Designing a nanobody against Fe2+ transport system protein A

The target, Fe2+ transport system protein A from Cyanobacteriota: MNALSTVKIGQPQTVVCLQTQDDAILQKLMAFGILPGSNLVLEQRFPSYIIMVGRTRTALDRETAQTIFVESR

The starting nanobody (the binder), numbered sequentially along its chain: QVQLQESGGGLVQAGDSLRLSCAASGRTSNIKAMGWFRQAPGKEREFVAASFKKEIYADSVKGRFTISRNNAKNTVYLQMNSLKPEDTAVYYCVAITTRLSTSTGILFLTAYWGQGTQVTVSS

Predicted structure:
């Protein structure tokens, strides 16, 4: 598995795990539909993380984005 | 490990209601959250609802769907009202669990998924 920050922009990814015990971060990720098993695409990492989850583009701060670990598909 | 069993899917008409259930068994003490995703034909799996510190809903279902949880039974429910043809999908239960990496000693979250239950809403 790979950290989201290291993946190829535009490559389809599946979330494998979330490296956090912070309930506020988990609640935010769930609200965006980002859980283990979710599909997403990284579209931008600077100046902020932009990801496509389903049909929705979501901006994540660096702290939240760093918790996401994926496998390419 | 956690095992999940969904029930309650079926064929209904637009405007009808359905109630889905998902019972968890196994090592249920490490479940941090439970919820529902769905996958329509030809589309990506998408988030529907989760029960955690509070109930969380996708925008497309807010006001129509209600998630609830019976902790004594380790069971989560999805009450689906005012169903639309667009709600047609396989509905998957998910349990978010805490795991310890034995190689790094770091705690992380992973998921167990049910087999899914079909919901079909005809117009």

Every structure and effect described here was predicted, and none was measured.

Trial 1 made the change Ile96Lys in the binder's CDR3, where isoleucine lay against the target's Leu35. The change was computed to be strongly unfavorable, and the starting nanobody remained the working design. No reliable complex could be modelled, probably because a long, charged side chain was hard to bury beside a leucine.

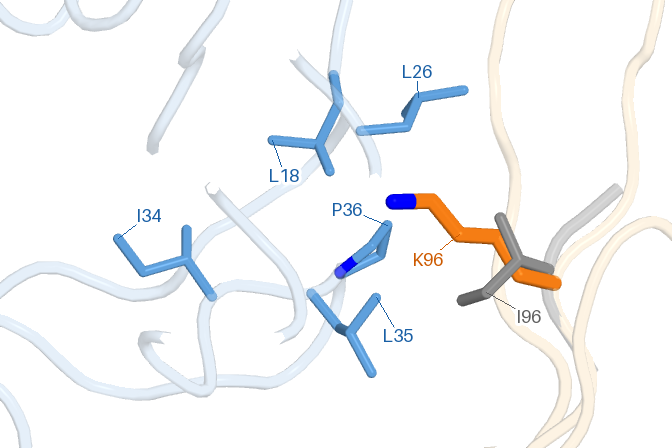
Ile96Lys near the target's Leu26 and Leu35, with the old side chain in gray, the new one in orange and target residues in blue. These views use one predicted model apiece and draw its polar contacts as dashes; only those that persist from model to model count as bonds in the text.

Trial 2 tested Leu109Val in CDR3. The leucine touched the target's Leu26 and formed a hydrogen bond, backbone to backbone, with its Leu18. Computed binding went down, so leucine stayed. Valine kept both interactions and also leaned on Leu18, while framework contacts shifted. Its shorter, branched shape may have filled the space less well.

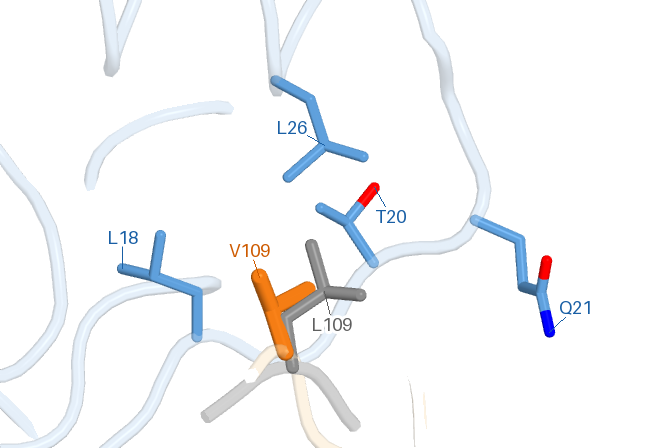
Leu109Val with the target's Leu18, Thr20, Gln21 and Leu26.

In trial 3, Lys32Ser replaced a CDR1 lysine that formed a salt bridge with the target's Asp23 and rested on its Leu26. The variant underperformed badly in silico and was dropped. Its position on the target could not be predicted with confidence. Serine had neither the charge to pair with aspartate nor the length to cover leucine, and either loss could have mattered.

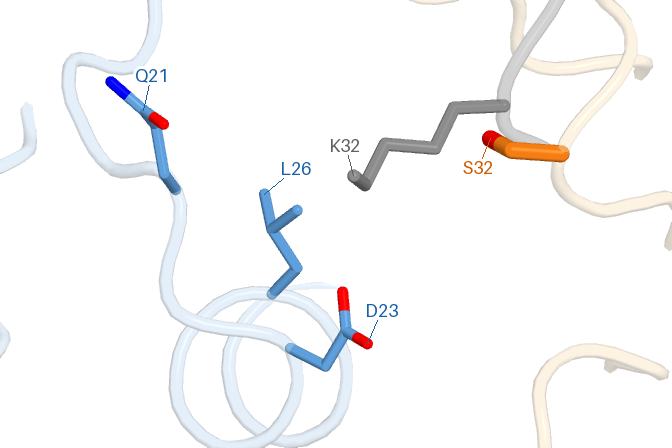
Lys32Ser with the target's Gln21, Asp23 and Leu26.

Trial 4 introduced Lys54Leu in CDR2, at a residue touching the target's Gln27. Computed binding barely moved, and the working design kept its lysine. Leucine made the same contact, suggesting that this lysine's charge, with no salt bridge to the target, contributed little.

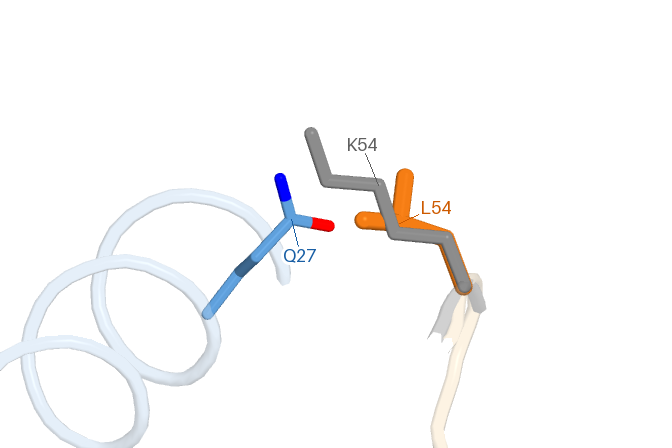
Lys54Leu with the target's Gln27.

Trial 5 tried Ala111Trp in CDR3, where the alanine's methyl group sat against the target's Pro36. The change was expected to hurt severely and was not kept. No dependable binding arrangement emerged. The likely cause was crowding, with a large indole ring placed where a methyl group already reached the target.

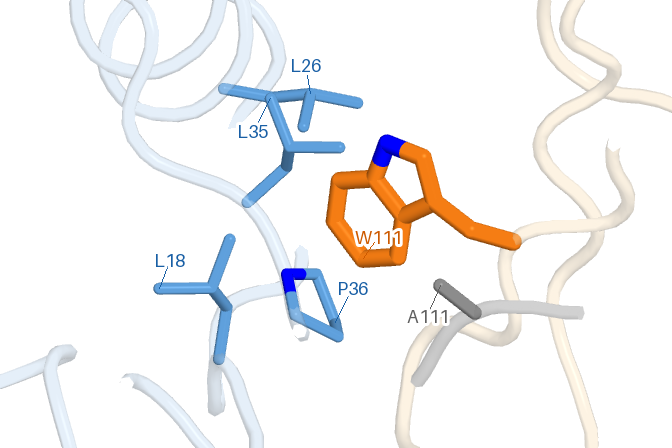
Ala111Trp with the target's Leu18, Leu26, Leu35 and Pro36.

Trial 6, Leu109Asp, returned to the binder leucine that bonded to the backbone of the target's Leu18 and touched its Leu26. The modelled interaction got weaker, and the change was discarded. Aspartate kept the backbone bond and added a hydrogen bond to the target's Thr20, but lost the Leu26 contact. The binder's Leu107 also stopped packing against the target's Gln21. The new bond apparently could not repay the lost nonpolar packing and the cost of taking a charge out of water.

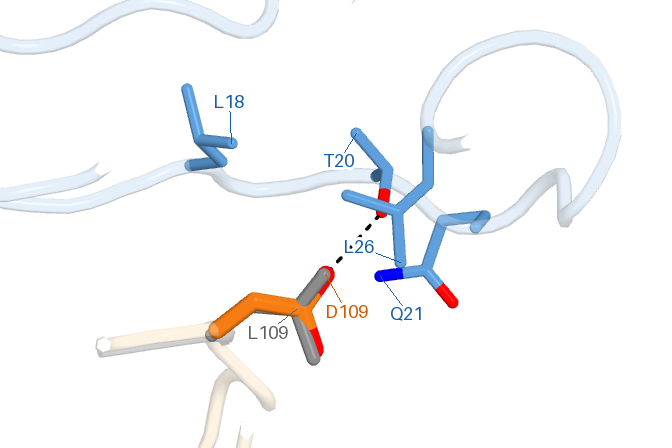
Leu109Asp with the target's Leu18, Thr20, Gln21 and Leu26.

Trial 7 combined Ala33Phe in CDR1 with Phe52Pro in CDR2. The alanine touched the target's Met30, and the phenylalanine lay along a target helix, across Asp23, Leu26, Gln27 and Met30. Computed binding fell sharply, and neither change was kept. The new Phe33 reached Leu26 as well as Met30, but Pro52 held only Met30, and the binder's Lys53 and Lys54 lost packing against the helix. Proline may have distorted CDR2, or the new ring may have crowded the interface; the trial could not separate these possibilities.

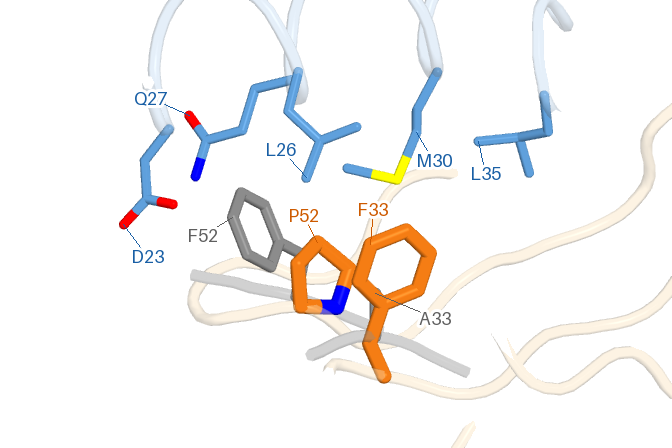
Ala33Phe and Phe52Pro with the target's Asp23, Leu26, Gln27 and Met30.

In trial 8, Ala111Met again replaced the binder alanine beside the target's Pro36. This was computed to be very unfavorable, so alanine remained. Methionine touched the target's Leu35 as well as Pro36, and other CDR3 residues gained contacts, none of which explained the decline. Taken with the tryptophan result, it suggested that this position had little room even for a flexible side chain.

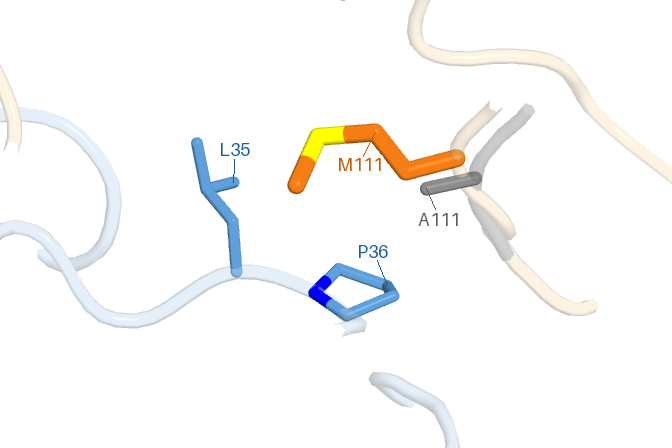
Ala111Met with the target's Leu35 and Pro36.

Trial 9 paired Phe108Leu with Leu109Phe in CDR3. The original phenylalanine rested on the target's Cys17, while the leucine met its Leu18 backbone and Leu26. The pair underperformed in silico and was set aside. Both new residues kept those contacts, with Leu108 also reaching the target's Gln19 and Phe109 its Thr20. Elsewhere, contacts rearranged, and the binder's Ile56 left the target's Met30. The swap may have shifted how the nanobody sat, though neither change could be blamed alone.

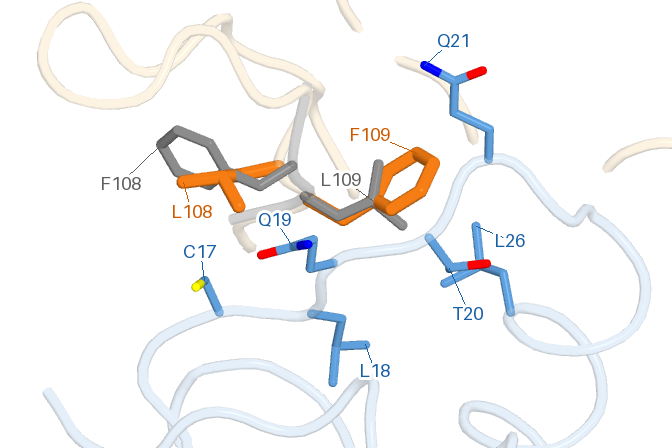
Phe108Leu and Leu109Phe with the target's Cys17, Leu18, Gln19, Thr20 and Leu26.

Trial 10 made the change Ile56Phe in CDR2, where isoleucine touched Gln27, Met30 and Ala31 on the target's helix. The modelled interaction got stronger, and this variant became the working design. Phenylalanine touched the same residues, while the binder's Lys54 eased away from Gln27. A broad, flat ring probably covered this part of the helix more fully, and aromatic rings often pack well against methionine.

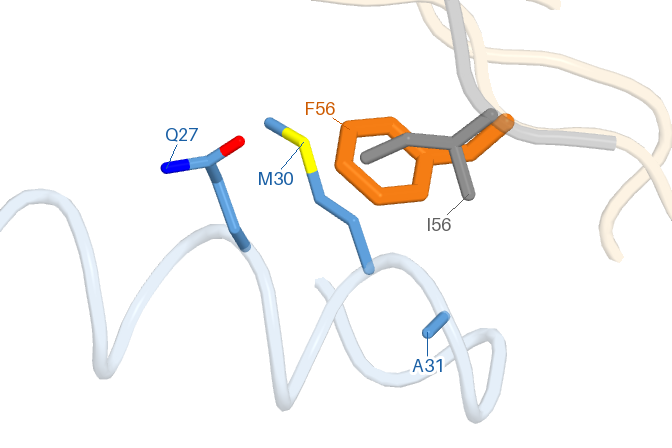
Ile56Phe with the target's Gln27, Met30 and Ala31.

Trial 11 brought together Thr97Val and Phe108Tyr in CDR3. The threonine had no consistent contact with the target, and the phenylalanine lay on the target's Cys17. The variant outperformed the working design in silico, and both changes were carried forward. Val97 still made no steady contact and Tyr108 still lay on Cys17, so the contacts did not explain the gain. Valine might have steadied the loop, or tyrosine's hydroxyl might have suited a partly exposed site, but neither was tested alone.

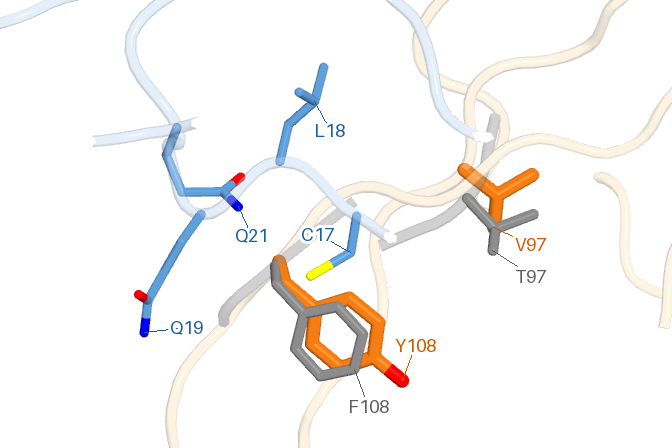
Thr97Val and Phe108Tyr with the target's Cys17, Leu18, Gln19 and Gln21.

Trial 12 tested Thr110Ile at a CDR3 residue that only grazed the target's Val16 and Pro36. Computed binding was essentially unchanged, so threonine stayed. Isoleucine also brushed the target's Cys17, and framework contacts shuffled, including a new salt bridge from the binder's Glu44 to the target's Arg73. Position 110 seemed too peripheral for extra nonpolar surface to matter.

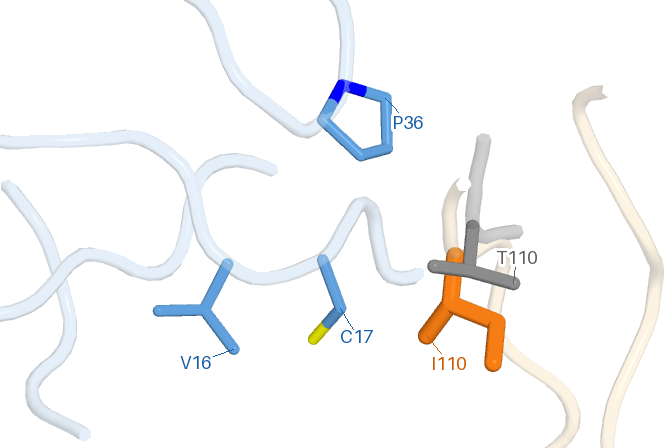
Thr110Ile with the target's Val16, Cys17 and Pro36.

In trial 13, Phe52Leu replaced the CDR2 ring, which by then touched the target's Asp23, Leu26 and Gln27. The change was computed to be favorable and joined the working design. Leucine kept Asp23 and Leu26 but gave up Gln27. Meanwhile, the binder's Lys32 gained a hydrogen bond to the backbone of the target's Gln21, and its framework Phe37 reached the target's Met30. The smaller side chain may have let its neighbors settle more comfortably against the target.

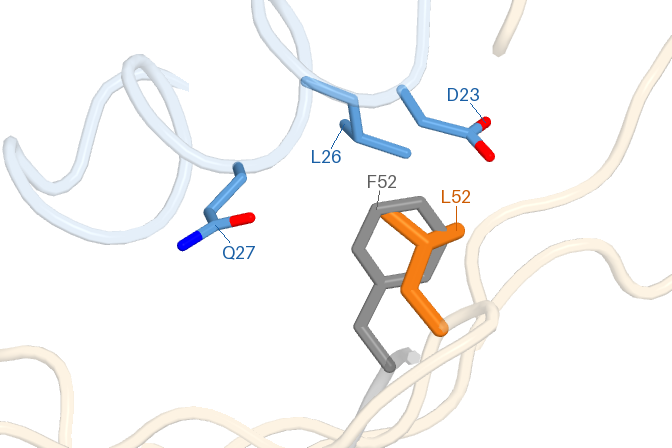
Phe52Leu with the target's Asp23, Leu26 and Gln27.

Trial 14 combined Tyr108Phe and Leu109Thr. The tyrosine lay on the target's Cys17, and the leucine touched its Thr20 and Leu26 while bonding to the Leu18 backbone. Together the changes were expected to hurt, and both were dropped. Phe108 still met Cys17. Thr109 kept the Leu18 bond, touched Leu18 and Leu26, and added a hydrogen bond to the Thr20 backbone. However, the contacts just gained by the binder's Lys32 and Phe37 disappeared, and its Leu52 left the target's Leu26. Earlier results at position 109 made threonine a plausible cause, although losing the tyrosine could also have contributed.

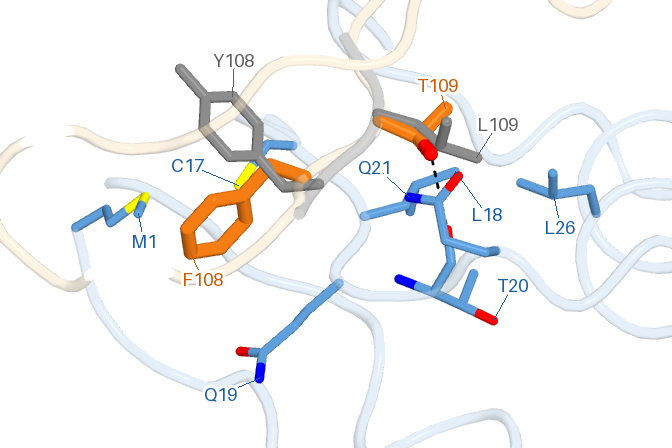
Tyr108Phe and Leu109Thr with the target's Cys17, Leu18, Thr20 and Leu26.

Trial 15 tried Leu52Ile, at the CDR2 leucine resting on the target's Asp23 and Leu26. The variant performed about equally in silico, and leucine was retained. Isoleucine kept those contacts and reached the target's Gln27, while the binder's Lys32 slipped off Leu26. Either medium-sized aliphatic side chain appeared to fit.

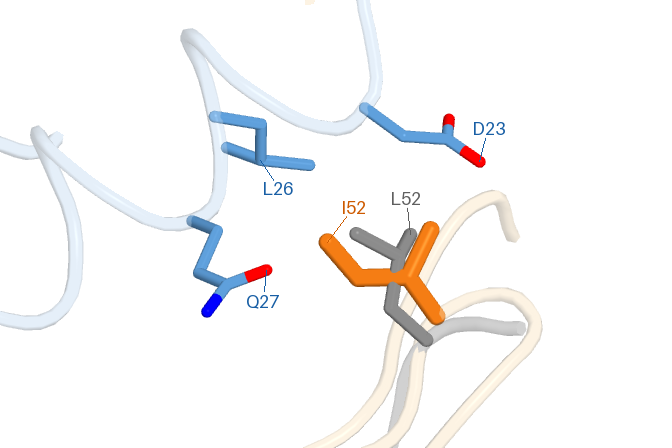
Leu52Ile with the target's Asp23, Leu26 and Gln27.

Trial 16, Lys54Ile, altered a CDR2 residue that now only skimmed the target's Gln27. The modelled interaction held steady, and the change was not adopted. Isoleucine made the same faint contact. Like the earlier leucine, it suggested that this side chain had little to do with the interface.

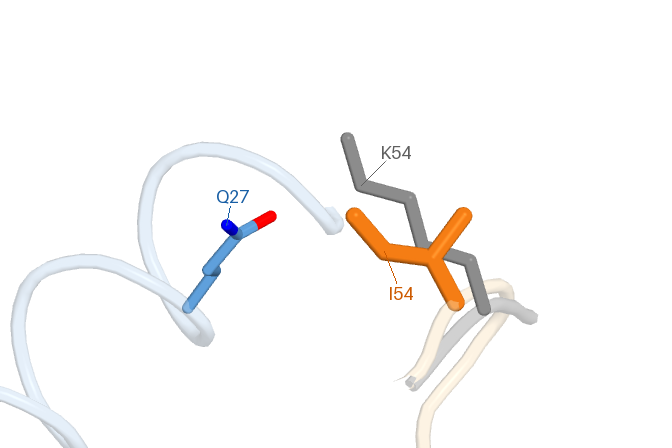
Lys54Ile with the target's Gln27.

Trial 17 made the change Ile96Thr, where the binder's isoleucine now touched the target's Leu26, Met30 and Leu35. This was computed to be roughly neutral, so isoleucine stayed. Threonine kept only Leu35. The binder's Ala33 and Val94 picked up the target's Met30 and Leu35, respectively, while its Lys32 lost the Gln21 bond and its Phe37 left Met30. Neighbors may have compensated for the smaller residue. Since modest polarity was tolerated, lysine's earlier effect probably came from its charge or length.

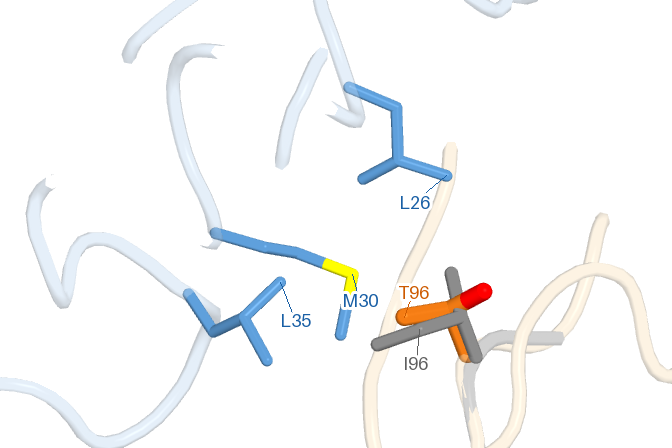
Ile96Thr with the target's Leu26, Met30 and Leu35.

The best design overall came from trial 13 and carried Phe52Leu, Ile56Phe, Thr97Val and Phe108Tyr. It far outperformed the starting nanobody in silico, and its interface was predicted with confidence.

Its sequence: QVQLQESGGGLVQAGDSLRLSCAASGRTSNIKAMGWFRQAPGKEREFVAASLKKEFYADSVKGRFTISRNNAKNTVYLQMNSLKPEDTAVYYCVAIVTRLSTSTGILYLTAYWGQGTQVTVSS

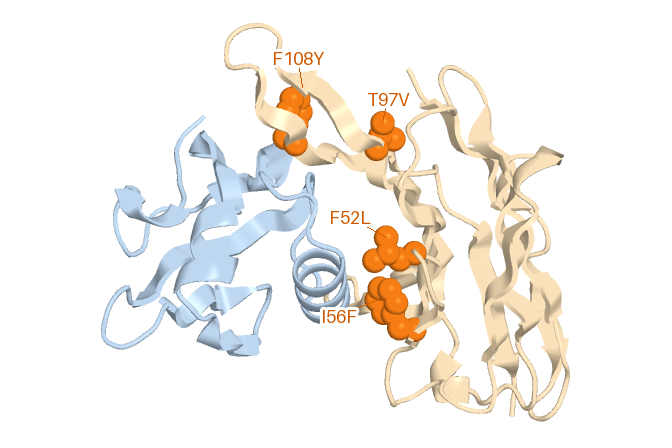
The final complex, with the target in pale blue, the binder in pale orange and side chains that differ from the start as orange spheres.

Against this target, the predictions favored well-fitted nonpolar packing supported by a few polar anchors. Along the target's helix, they favored a medium-sized aliphatic residue at binder position 52, against Asp23 and Leu26, and an aromatic ring at 56, over Gln27 and Met30. The binder's Lys32 and Lys53 both paired with the target's Asp23, though only Lys32 was tested, and it was best kept.

In CDR3, leucine was preferred at 109, where it covered the target's Thr20 and Leu26 while its backbone bonded to Leu18. Tyr108, over the target's Cys17, was favored together with Val97. Position 96 suited a compact, uncharged residue facing the target's Leu35, and position 111 suited alanine beside its Pro36. The framework's Phe37, Phe47 and Trp113 completed the packing around the target's Met30, Leu35 and Pro36 but were never varied. Positions 54 and 110 tolerated the changes tried.

The predictions argued against lysine at 96, bulk at 111, shortening or charging the side chain at 109, and combining proline at 52 with phenylalanine at 33. Extra contacts or hydrogen bonds were no guarantee of stronger computed binding, and the fit of each side chain among its neighbors appeared to matter more.